The binder covers a largely helical surface of VapC20, a 23S rRNA-specific endonuclease from Mycobacterium tuberculosis. Hydrophobic side chains make up much of this patch, alongside polar loops and several positively charged residues.

Target sequence: MIFVDTSFWAALGNAGDARHGTAKRLWASKPPVVMTSNHVLGETWTLLNRRCGHRAAVAAAAIRLSTVVRVEHVTADLEEQAWEWLVRHDEREYSFVDATSFAVMRKKGIQNAYAFDGDFSAAGFVEVRPE

Starting binder, a 71-residue miniprotein: DKEIERSYKKILSGDDFGEKFIPTIERLNSIEKALEEAGSKNKEALKRVRRRKQILDKVFWERFMNFKPNQ

Computed backbone of the complex, before any changes:
């Protein structure tokens, strides 16, 4: 199982993104189903709407309906775990969404992420690359 | 459902990104759920709905991965 971050979705859905080619290679070799979260998809909407316009953001909203994507709905308990984690971790500018993603991955026993920003690696997960 | 069939065909022939994908997929999900609850009597209809969902999913990812900003 692989957890997919905002940085990956944004790269995949924008042919002008420097990481687009890498994202396409990872997508071609993905497992049959990938996991993301409602918080990640909300952040992806906001980012793509800003960078690429409303059409791209609407397409990002359609990710949540794909047969190959499982959306984990972040519970209040997981959000609380994210806040507690953020309070303890001042080594980087981790976002709230990152911390909720880490909480989801810990709960589900997921070590591997499609992510590009280095935050998942810094938090002790594996940011997968082609080959 | 005639409206579903029309929307499905328009998506396949057009450049839609989400305006018709989302409501069409949501409608197909509802039909699938109803057919599953009705049991084995509707196996051919269920296969047809699931195939259409798979086709739309492939079309969605192809369009998403080839999206170029307005530049």
């Amino acid at each position: 199982m692989i957890f997919v971050d905002t940085s990956f979705w944004a790269a995949l859905g924008n042919a002008g993104d420097a990481r687009h080619g890498t994202a396409k290679r990872l997508w071609a070799s993905k497992p049959p189903v990938v996991m993301t979260s409602n918080h990640v998809l909300g952040e992806t909407w906001t980012l793509l709407n800003r960078r690429c316009g409303h059409r791209a953001a609407v397409a990002a909203a359609a990710i949540r309906l794909s047969t190959v994507v499982r959306v984990e709905h972040v519970t209040a308990d997981l959000e609380e775990q994210a806040w507690e984690w953020l309070v303890r971790h001042d080594e980087r500018e981790y976002s709230f969404v990152d911390a909720t993603s880490f909480a989801v991955m810990r709960k589900k026993g997921i070590q591997n992420a499609y992510a590009f920003d280095g935050d998942f690696s810094a938090a002790g997960f594996v940011e997968v690359r082609p080959e | 459902d005639k409206e579903i069939e029309r929307s499905y065909k328009k998506i396949l022939s057009g450049d839609d990104f989400g305006e018709k994908f989302i409501p069409t997929i949501e409608r197909l999900n509802s039909i699938e759920k109803a057919l599953e609850e009705a049991g084995s009597k509707n196996k051919e209809a269920l296969k047809r709905v699931r195939r259409r969902k798979q086709i739309l999913d492939k079309v969605f990812w192809e369009r998403f991965m080839n999206f170029k900003p307005n530049q």

At the start, F60, W61, F64 and M65 on the binder's third helix cover target residues including L12, W27 and I63. Its second helix lies against target A59, A62 and L65, and its tail loop reaches target N14 and A15. All structures and outcomes here come from computation, so the rankings reflect predicted interfaces and no measured affinities. Each design adds mutations to the current lead, the best binder so far.

## Design 1

Q: What happens with I22F in helix 2 and F67V in the tail?

A: The design ranks about level with the start, which remains the lead. Binder F22 keeps target L65 but loses the isoleucine's contacts with A61 and A62. The smaller V67 gives up target R55 and A56, while its backbone hydrogen bond to A15, which needs no ring, survives.

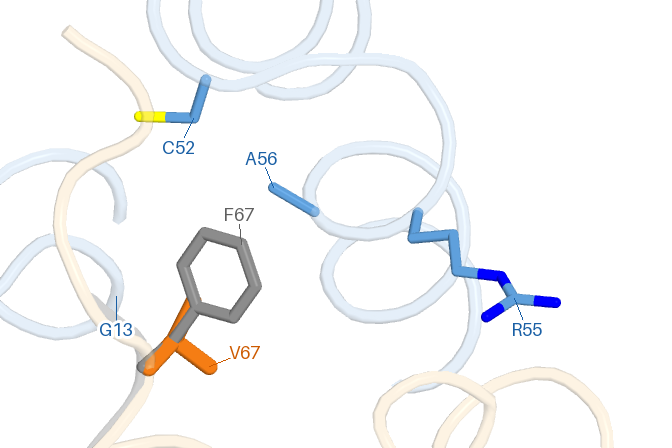
F67V near target G13, C52, R55 and A56, with the old side chain gray, the new one orange and target residues blue. Dashes in these pictures mark polar contacts in a single prediction; the text counts only contacts that most of the models share.

## Design 2

Q: How do R6A in helix 1 and F64Y in helix 3 fare?

A: Predicted affinity holds steady, and neither is kept. Binder position 6 has no lasting target contact in either form. Y64 preserves the ring's contacts with target L12, G13, A59 and I63, and its hydroxyl adds a hydrogen bond to the backbone of W9, with no evident net benefit.

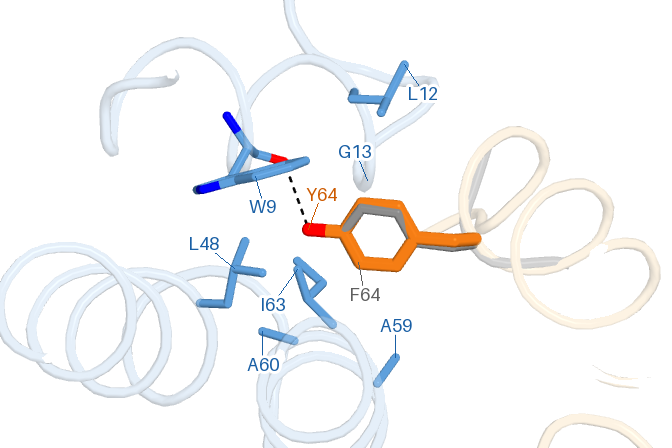
F64Y among target W9, L12, G13, A59 and I63.

## Design 3

Q: What follows from D57L in helix 3 and P69S in the tail?

A: The ranking hardly moves, so the lead stands. Leucine still touches target S66 but cannot make the aspartate's hydrogen bonds to S66 and T67. Binder S69 trades contact with target N14 for a hydrogen bond to the backbone of R51, and binder D15 gains a salt bridge to target R55. Gains and losses may cancel.

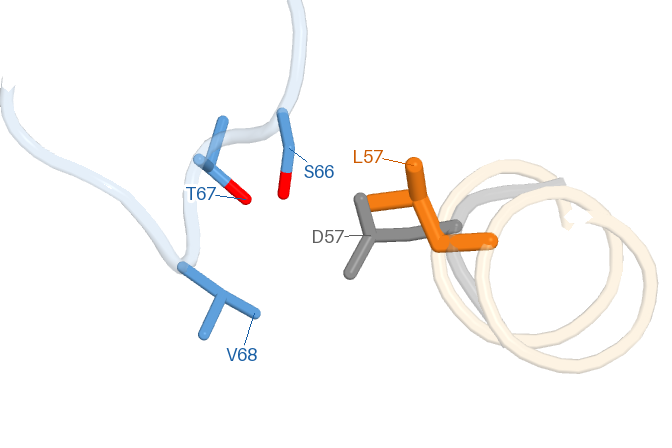
D57L beside target S66, T67 and V68.

## Design 4

Q: What is the effect of W61L in helix 3 with P69T?

A: Predicted binding is essentially unchanged, and both are set aside. Binder W61 reaches target W9, L12, W27, I63, S66, V68 and V69, whereas leucine keeps only W27 and V68. Binder T69 hydrogen-bonds to target N14 and touches C52. That might compensate, though the contacts do not clearly explain why so large a loss is tolerated.

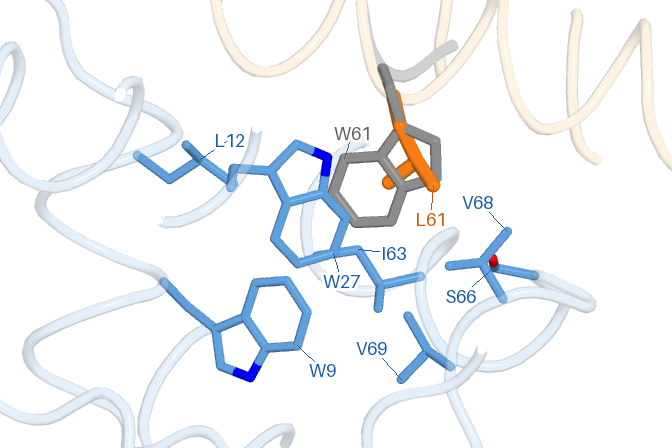
W61L with target W9, L12, W27, I63, S66, V68 and V69.

## Design 5

Q: What do I22Y and I25Y do in helix 2?

A: They are predicted to boost binding, and this becomes the current lead. Binder Y25 stays against target L65 and adds a hydrogen bond to its backbone. Y22 keeps target L65 but loses A61 and A62, while binder F21 also comes to rest on L65. The new bond may contribute, but neither tyrosine is tested alone.

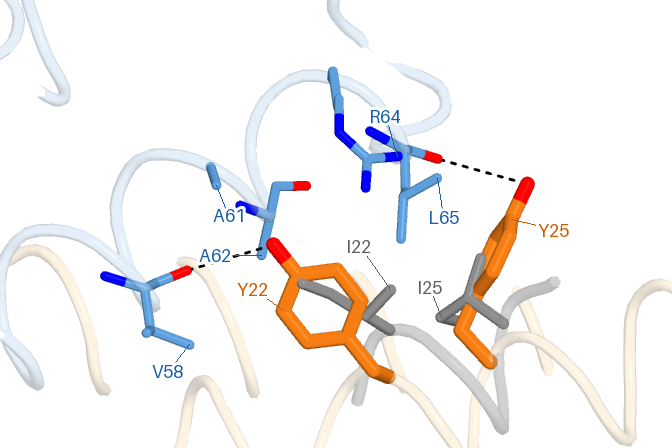
I22Y and I25Y near target A61, A62 and L65.

## Design 6

Q: How does the reversal Y22I fare alongside E26R in the same helix?

A: The design ranks slightly higher, and both carry forward. Binder I22 regains target A62 while keeping L65. E26 only grazes target L65, and its replacement puts a positive charge near target R64. Like charges normally repel, so the restored hydrophobic contact is the more plausible source of the small gain.

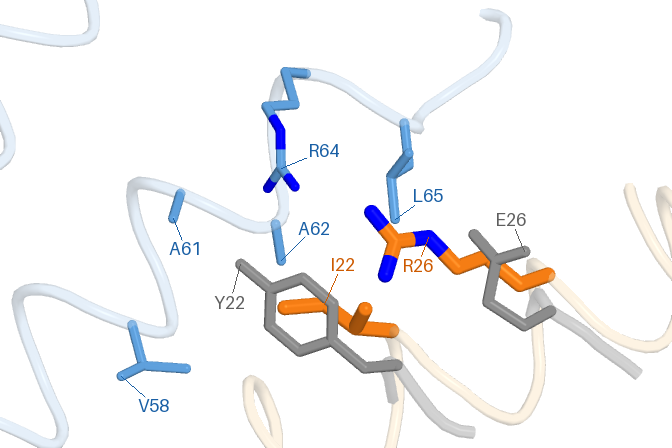
Y22I and E26R near target A62, R64 and L65.

## Design 7

Q: What happens when helix 3 takes F64Y and M65K together?

A: Predicted affinity falls, and the lead is unchanged. Binder Y64 again bonds to the backbone of target W9 and here also touches L48. K65 retains target L12, K24 and a backbone hydrogen bond to H20, but loses W27. Methionine may suit that aromatic neighbour better than charged lysine, though other contacts shift too, including a lost bond from binder N66 to target K24.

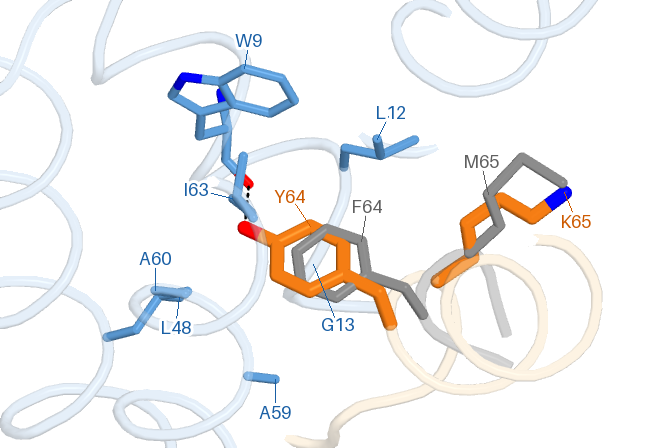
F64Y and M65K, with target W9, L12, L48 and I63.

## Design 8

Q: And if M65K is paired with S13A in helix 1?

A: This pair is expected to hurt binding and is dropped. Binder A13 just brushes target R55, where serine has no steady contact. K65 again loses target W27, and binder N66 loses its bond to target K24. New bonds from binder L12, G14 and D15 to target R55 apparently do not compensate.

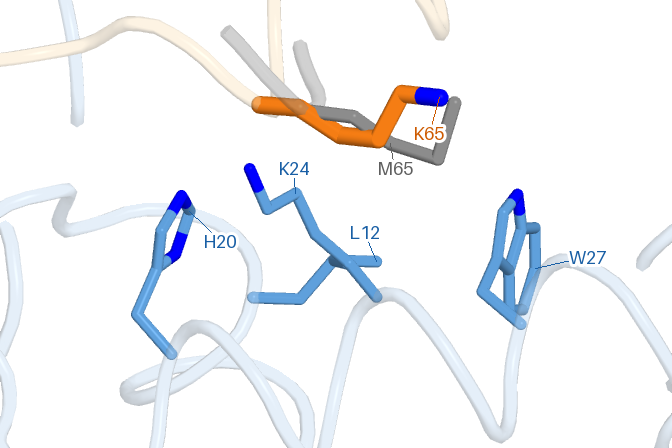
M65K beside target L12, H20, K24 and W27.

## Design 9

Q: What comes of M65I with P69A?

A: The design ranks lower, so the lead stays. Branched isoleucine keeps target L12 and the backbone bond to H20, but misses K24 and W27. Binder A69 keeps target C52 and loses N14. Binder D57 also loses its hydrogen bonds to target T67, so the cost may be spread across the interface.

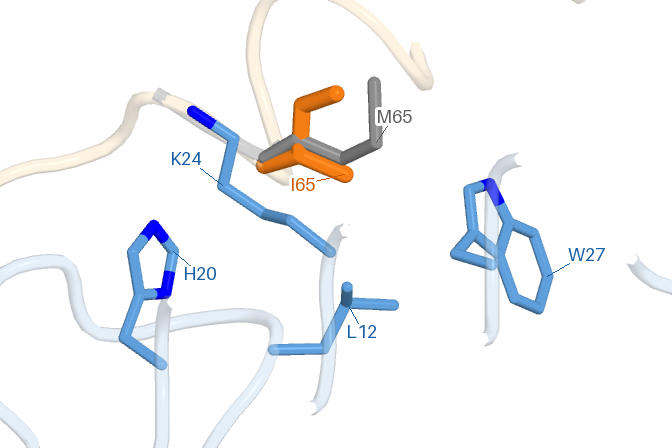
M65I beside target L12, H20, K24 and W27.

## Design 10

Q: What if I4V in helix 1 accompanies F64Y and M65K?

A: Predicted affinity rises slightly, and all three enter the current lead. Binder Y64 adds its bond to the backbone of target W9, while K65 keeps target L12 and H20 but loses K24 and W27. Binder position 4 makes no steady target contact before or after, so the contacts at the mutated positions do not explain the contrast with design 7.

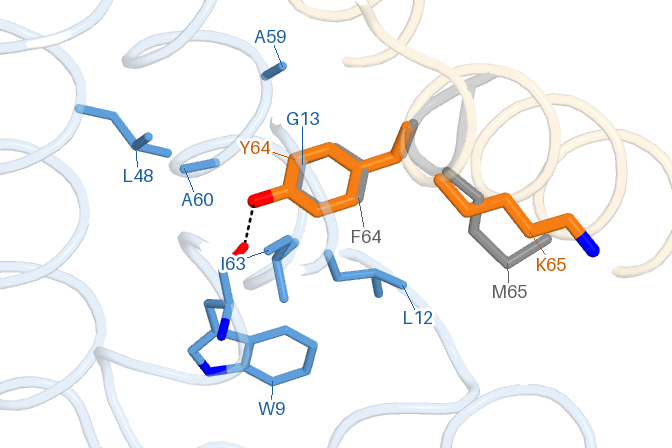
F64Y and M65K, with target W9, L12, G13, A59 and I63.

## Design 11

Q: How do Y25M and S30A in helix 2 compare with the lead?

A: They are expected to help binding, and both are kept. Binder Y25 rests on target L65, whereas M25 only skims L65 and T67. Position 30 stays off the interface, but binder K53 and D57 gain packing against target T67. Alanine favors helices and methionine is flexible, so the binder may settle better, though the credit cannot be divided.

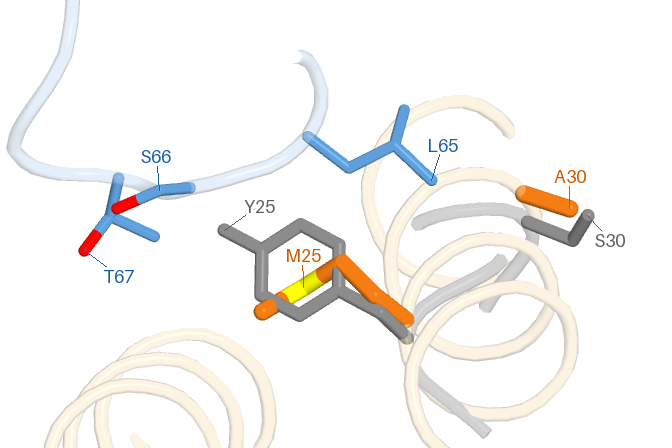
Y25M and S30A, with target L65, S66 and T67.

## Design 12

Q: What results from Y64F with P69G?

A: The ranking is about the same, and the lead is retained. Binder F64 loses the hydrogen bond to target W9 but keeps the ring's other contacts. G69 gives up proline's contacts with target N14, C52 and A56. Neither the hydroxyl nor the proline appears essential.

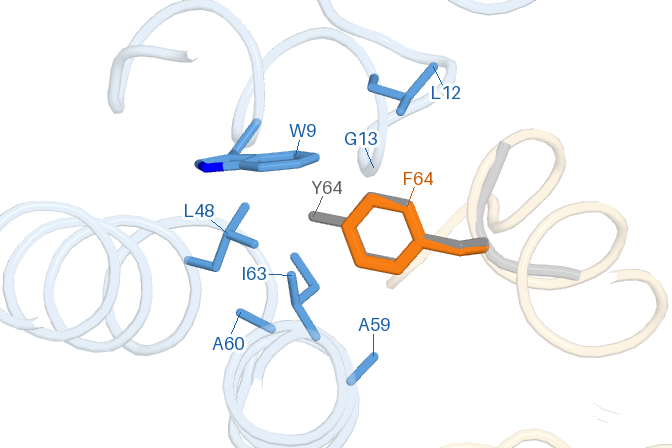
Y64F among target W9, L12, G13, A59 and I63.

## Design 13

Q: What do W61F and K65E do in helix 3?

A: They are predicted to diminish binding and are discarded. Binder F61 no longer reaches target W9 or L12 and, lacking tryptophan's ring NH, loses the hydrogen bond to S66. E65 keeps lysine's contacts and adds target K24. The losses point toward position 61, although leucine's showing in design 4 warns against blaming size alone.

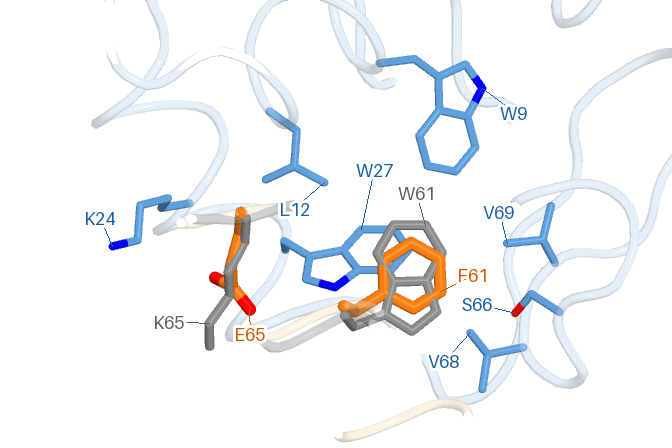
W61F and K65E near target W9, L12, K24, W27 and S66.

## Design 14

Q: How does the binder respond to Y64T and F67L?

A: Predicted affinity falls sharply, and neither is adopted. Binder T64 makes only glancing contact with target L12 and G13, losing A59, I63 and the bond to W9. L67 touches target G13 and A56 but loses the backbone bond to A15. Since design 1 tolerates a nonaromatic residue at binder position 67, the missing ring at 64 is the likelier cause.

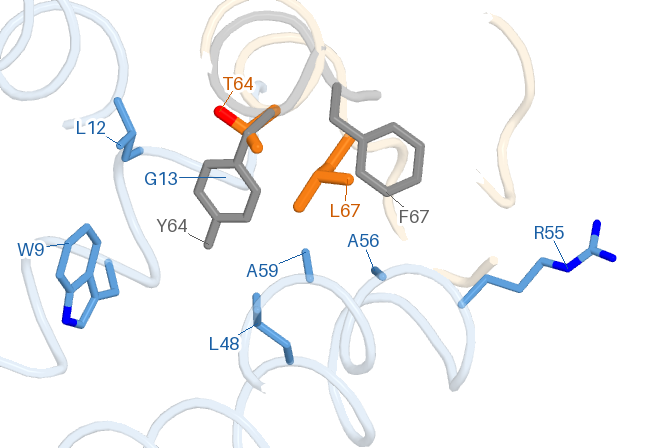
Y64T and F67L near target W9, L12, G13, A56 and A59.

## Design 15

Q: What about D16W, in the loop before helix 2, with Y64V?

A: The design ranks far lower, leaving the lead in place. Binder D16 has only a faint contact with target R55, and W16 has no steady partner. V64 retains just target L12. Together with design 14, this suggests that a short side chain at 64, polar or hydrophobic, cannot span the space from target L12 to A59 and I63.

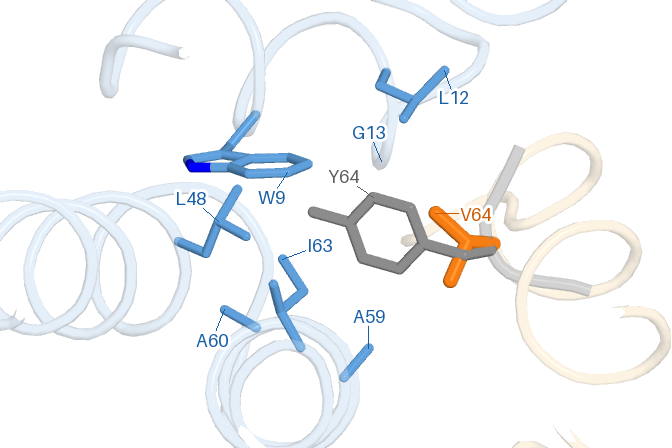
Y64V among target W9, L12, G13, A59 and I63.

## Design 16

Q: What happens with S7R in helix 1 and the reversal K65M?

A: Predicted binding stays much the same, and so does the lead's sequence, since neither is taken up. Binder position 7 remains off the interface. M65 adds target K24 to lysine's contacts but does not recover W27, and methionine shows no clear advantage in this setting.

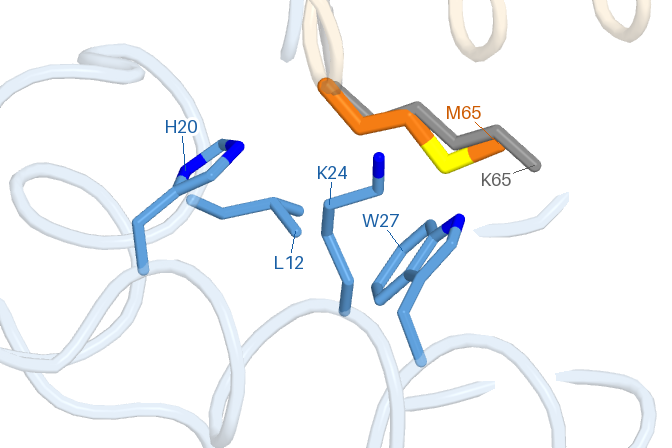
K65M beside target L12, H20, K24 and W27.

## Design 17

Q: How do the loop mutation N42D, W61F and K65A fare together?

A: They are expected to hurt binding, and none carries forward. Binder position 42 has no steady target contact either way, and A65 keeps target L12 and the backbone bond to H20. F61 again loses target W9, L12 and the hydrogen bond to S66, making it the main suspect.

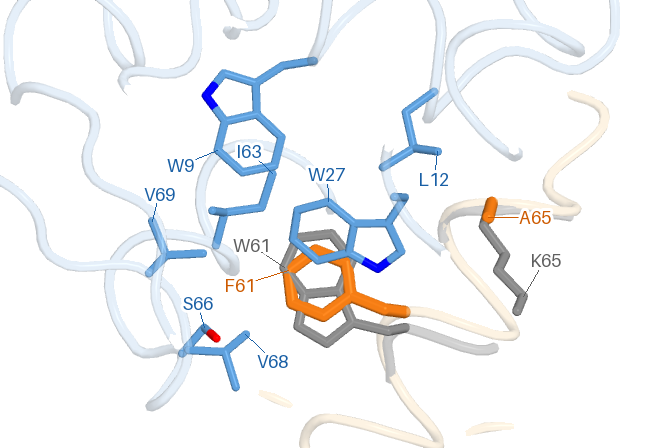
W61F and K65A near target W9, L12, W27 and S66.

## Design 18

Q: What is the effect of R6A with K65E?

A: The design ranks about even with the current lead, which stays. Binder position 6 remains out of contact, while E65 keeps target L12 and H20 and adds K24. Glutamate seems tolerable here, which supports the inference that W61F drives the decline in design 13.

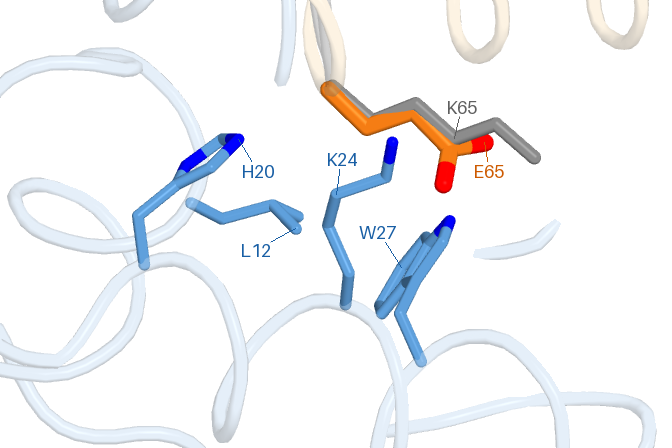
K65E beside target L12, H20, K24 and W27.

## The resulting binder

Design 11 is the best overall and ranks far higher than the start, with a confidently predicted interface. It carries I4V, I25M, E26R, S30A, F64Y and M65K.

Final sequence: DKEVERSYKKILSGDDFGEKFIPTMRRLNAIEKALEEAGSKNKEALKRVRRRKQILDKVFWERYKNFKPNQ

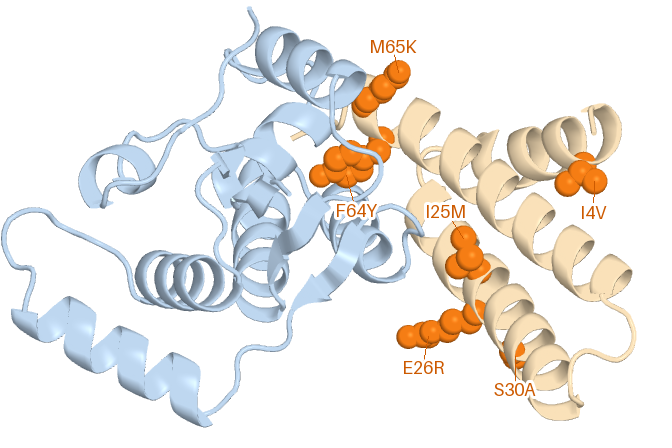
The final complex, with the target pale blue, the binder pale orange and side chains that differ from the start as orange spheres.

## What this target wants

The predictions favor an interface built on the binder's third helix, above all an aromatic ring at position 64 spanning target L12, G13, A59 and I63. Phenylalanine and tyrosine serve about equally. At binder position 61, tryptophan offers broad hydrophobic contact and a hydrogen bond to target S66. Nearby, binder F60 covers target A62 and I63, and binder D57 bonds to target S66 and T67, though it appears replaceable.

Helix 2 supports this with hydrophobic F21 and I22 against target A62 and L65, and the predictions favor binder M25 and A30 as a pair. Binder positions 65 and 67 hydrogen-bond through their backbones and accept some variety, as does 69, although results at 65 depend on the accompanying sequence.

The predictions argue most strongly against short side chains such as threonine or valine at binder position 64. They also disfavor designs with phenylalanine at 61, even though leucine is tolerated there in one pairing, so tryptophan is the best-supported choice.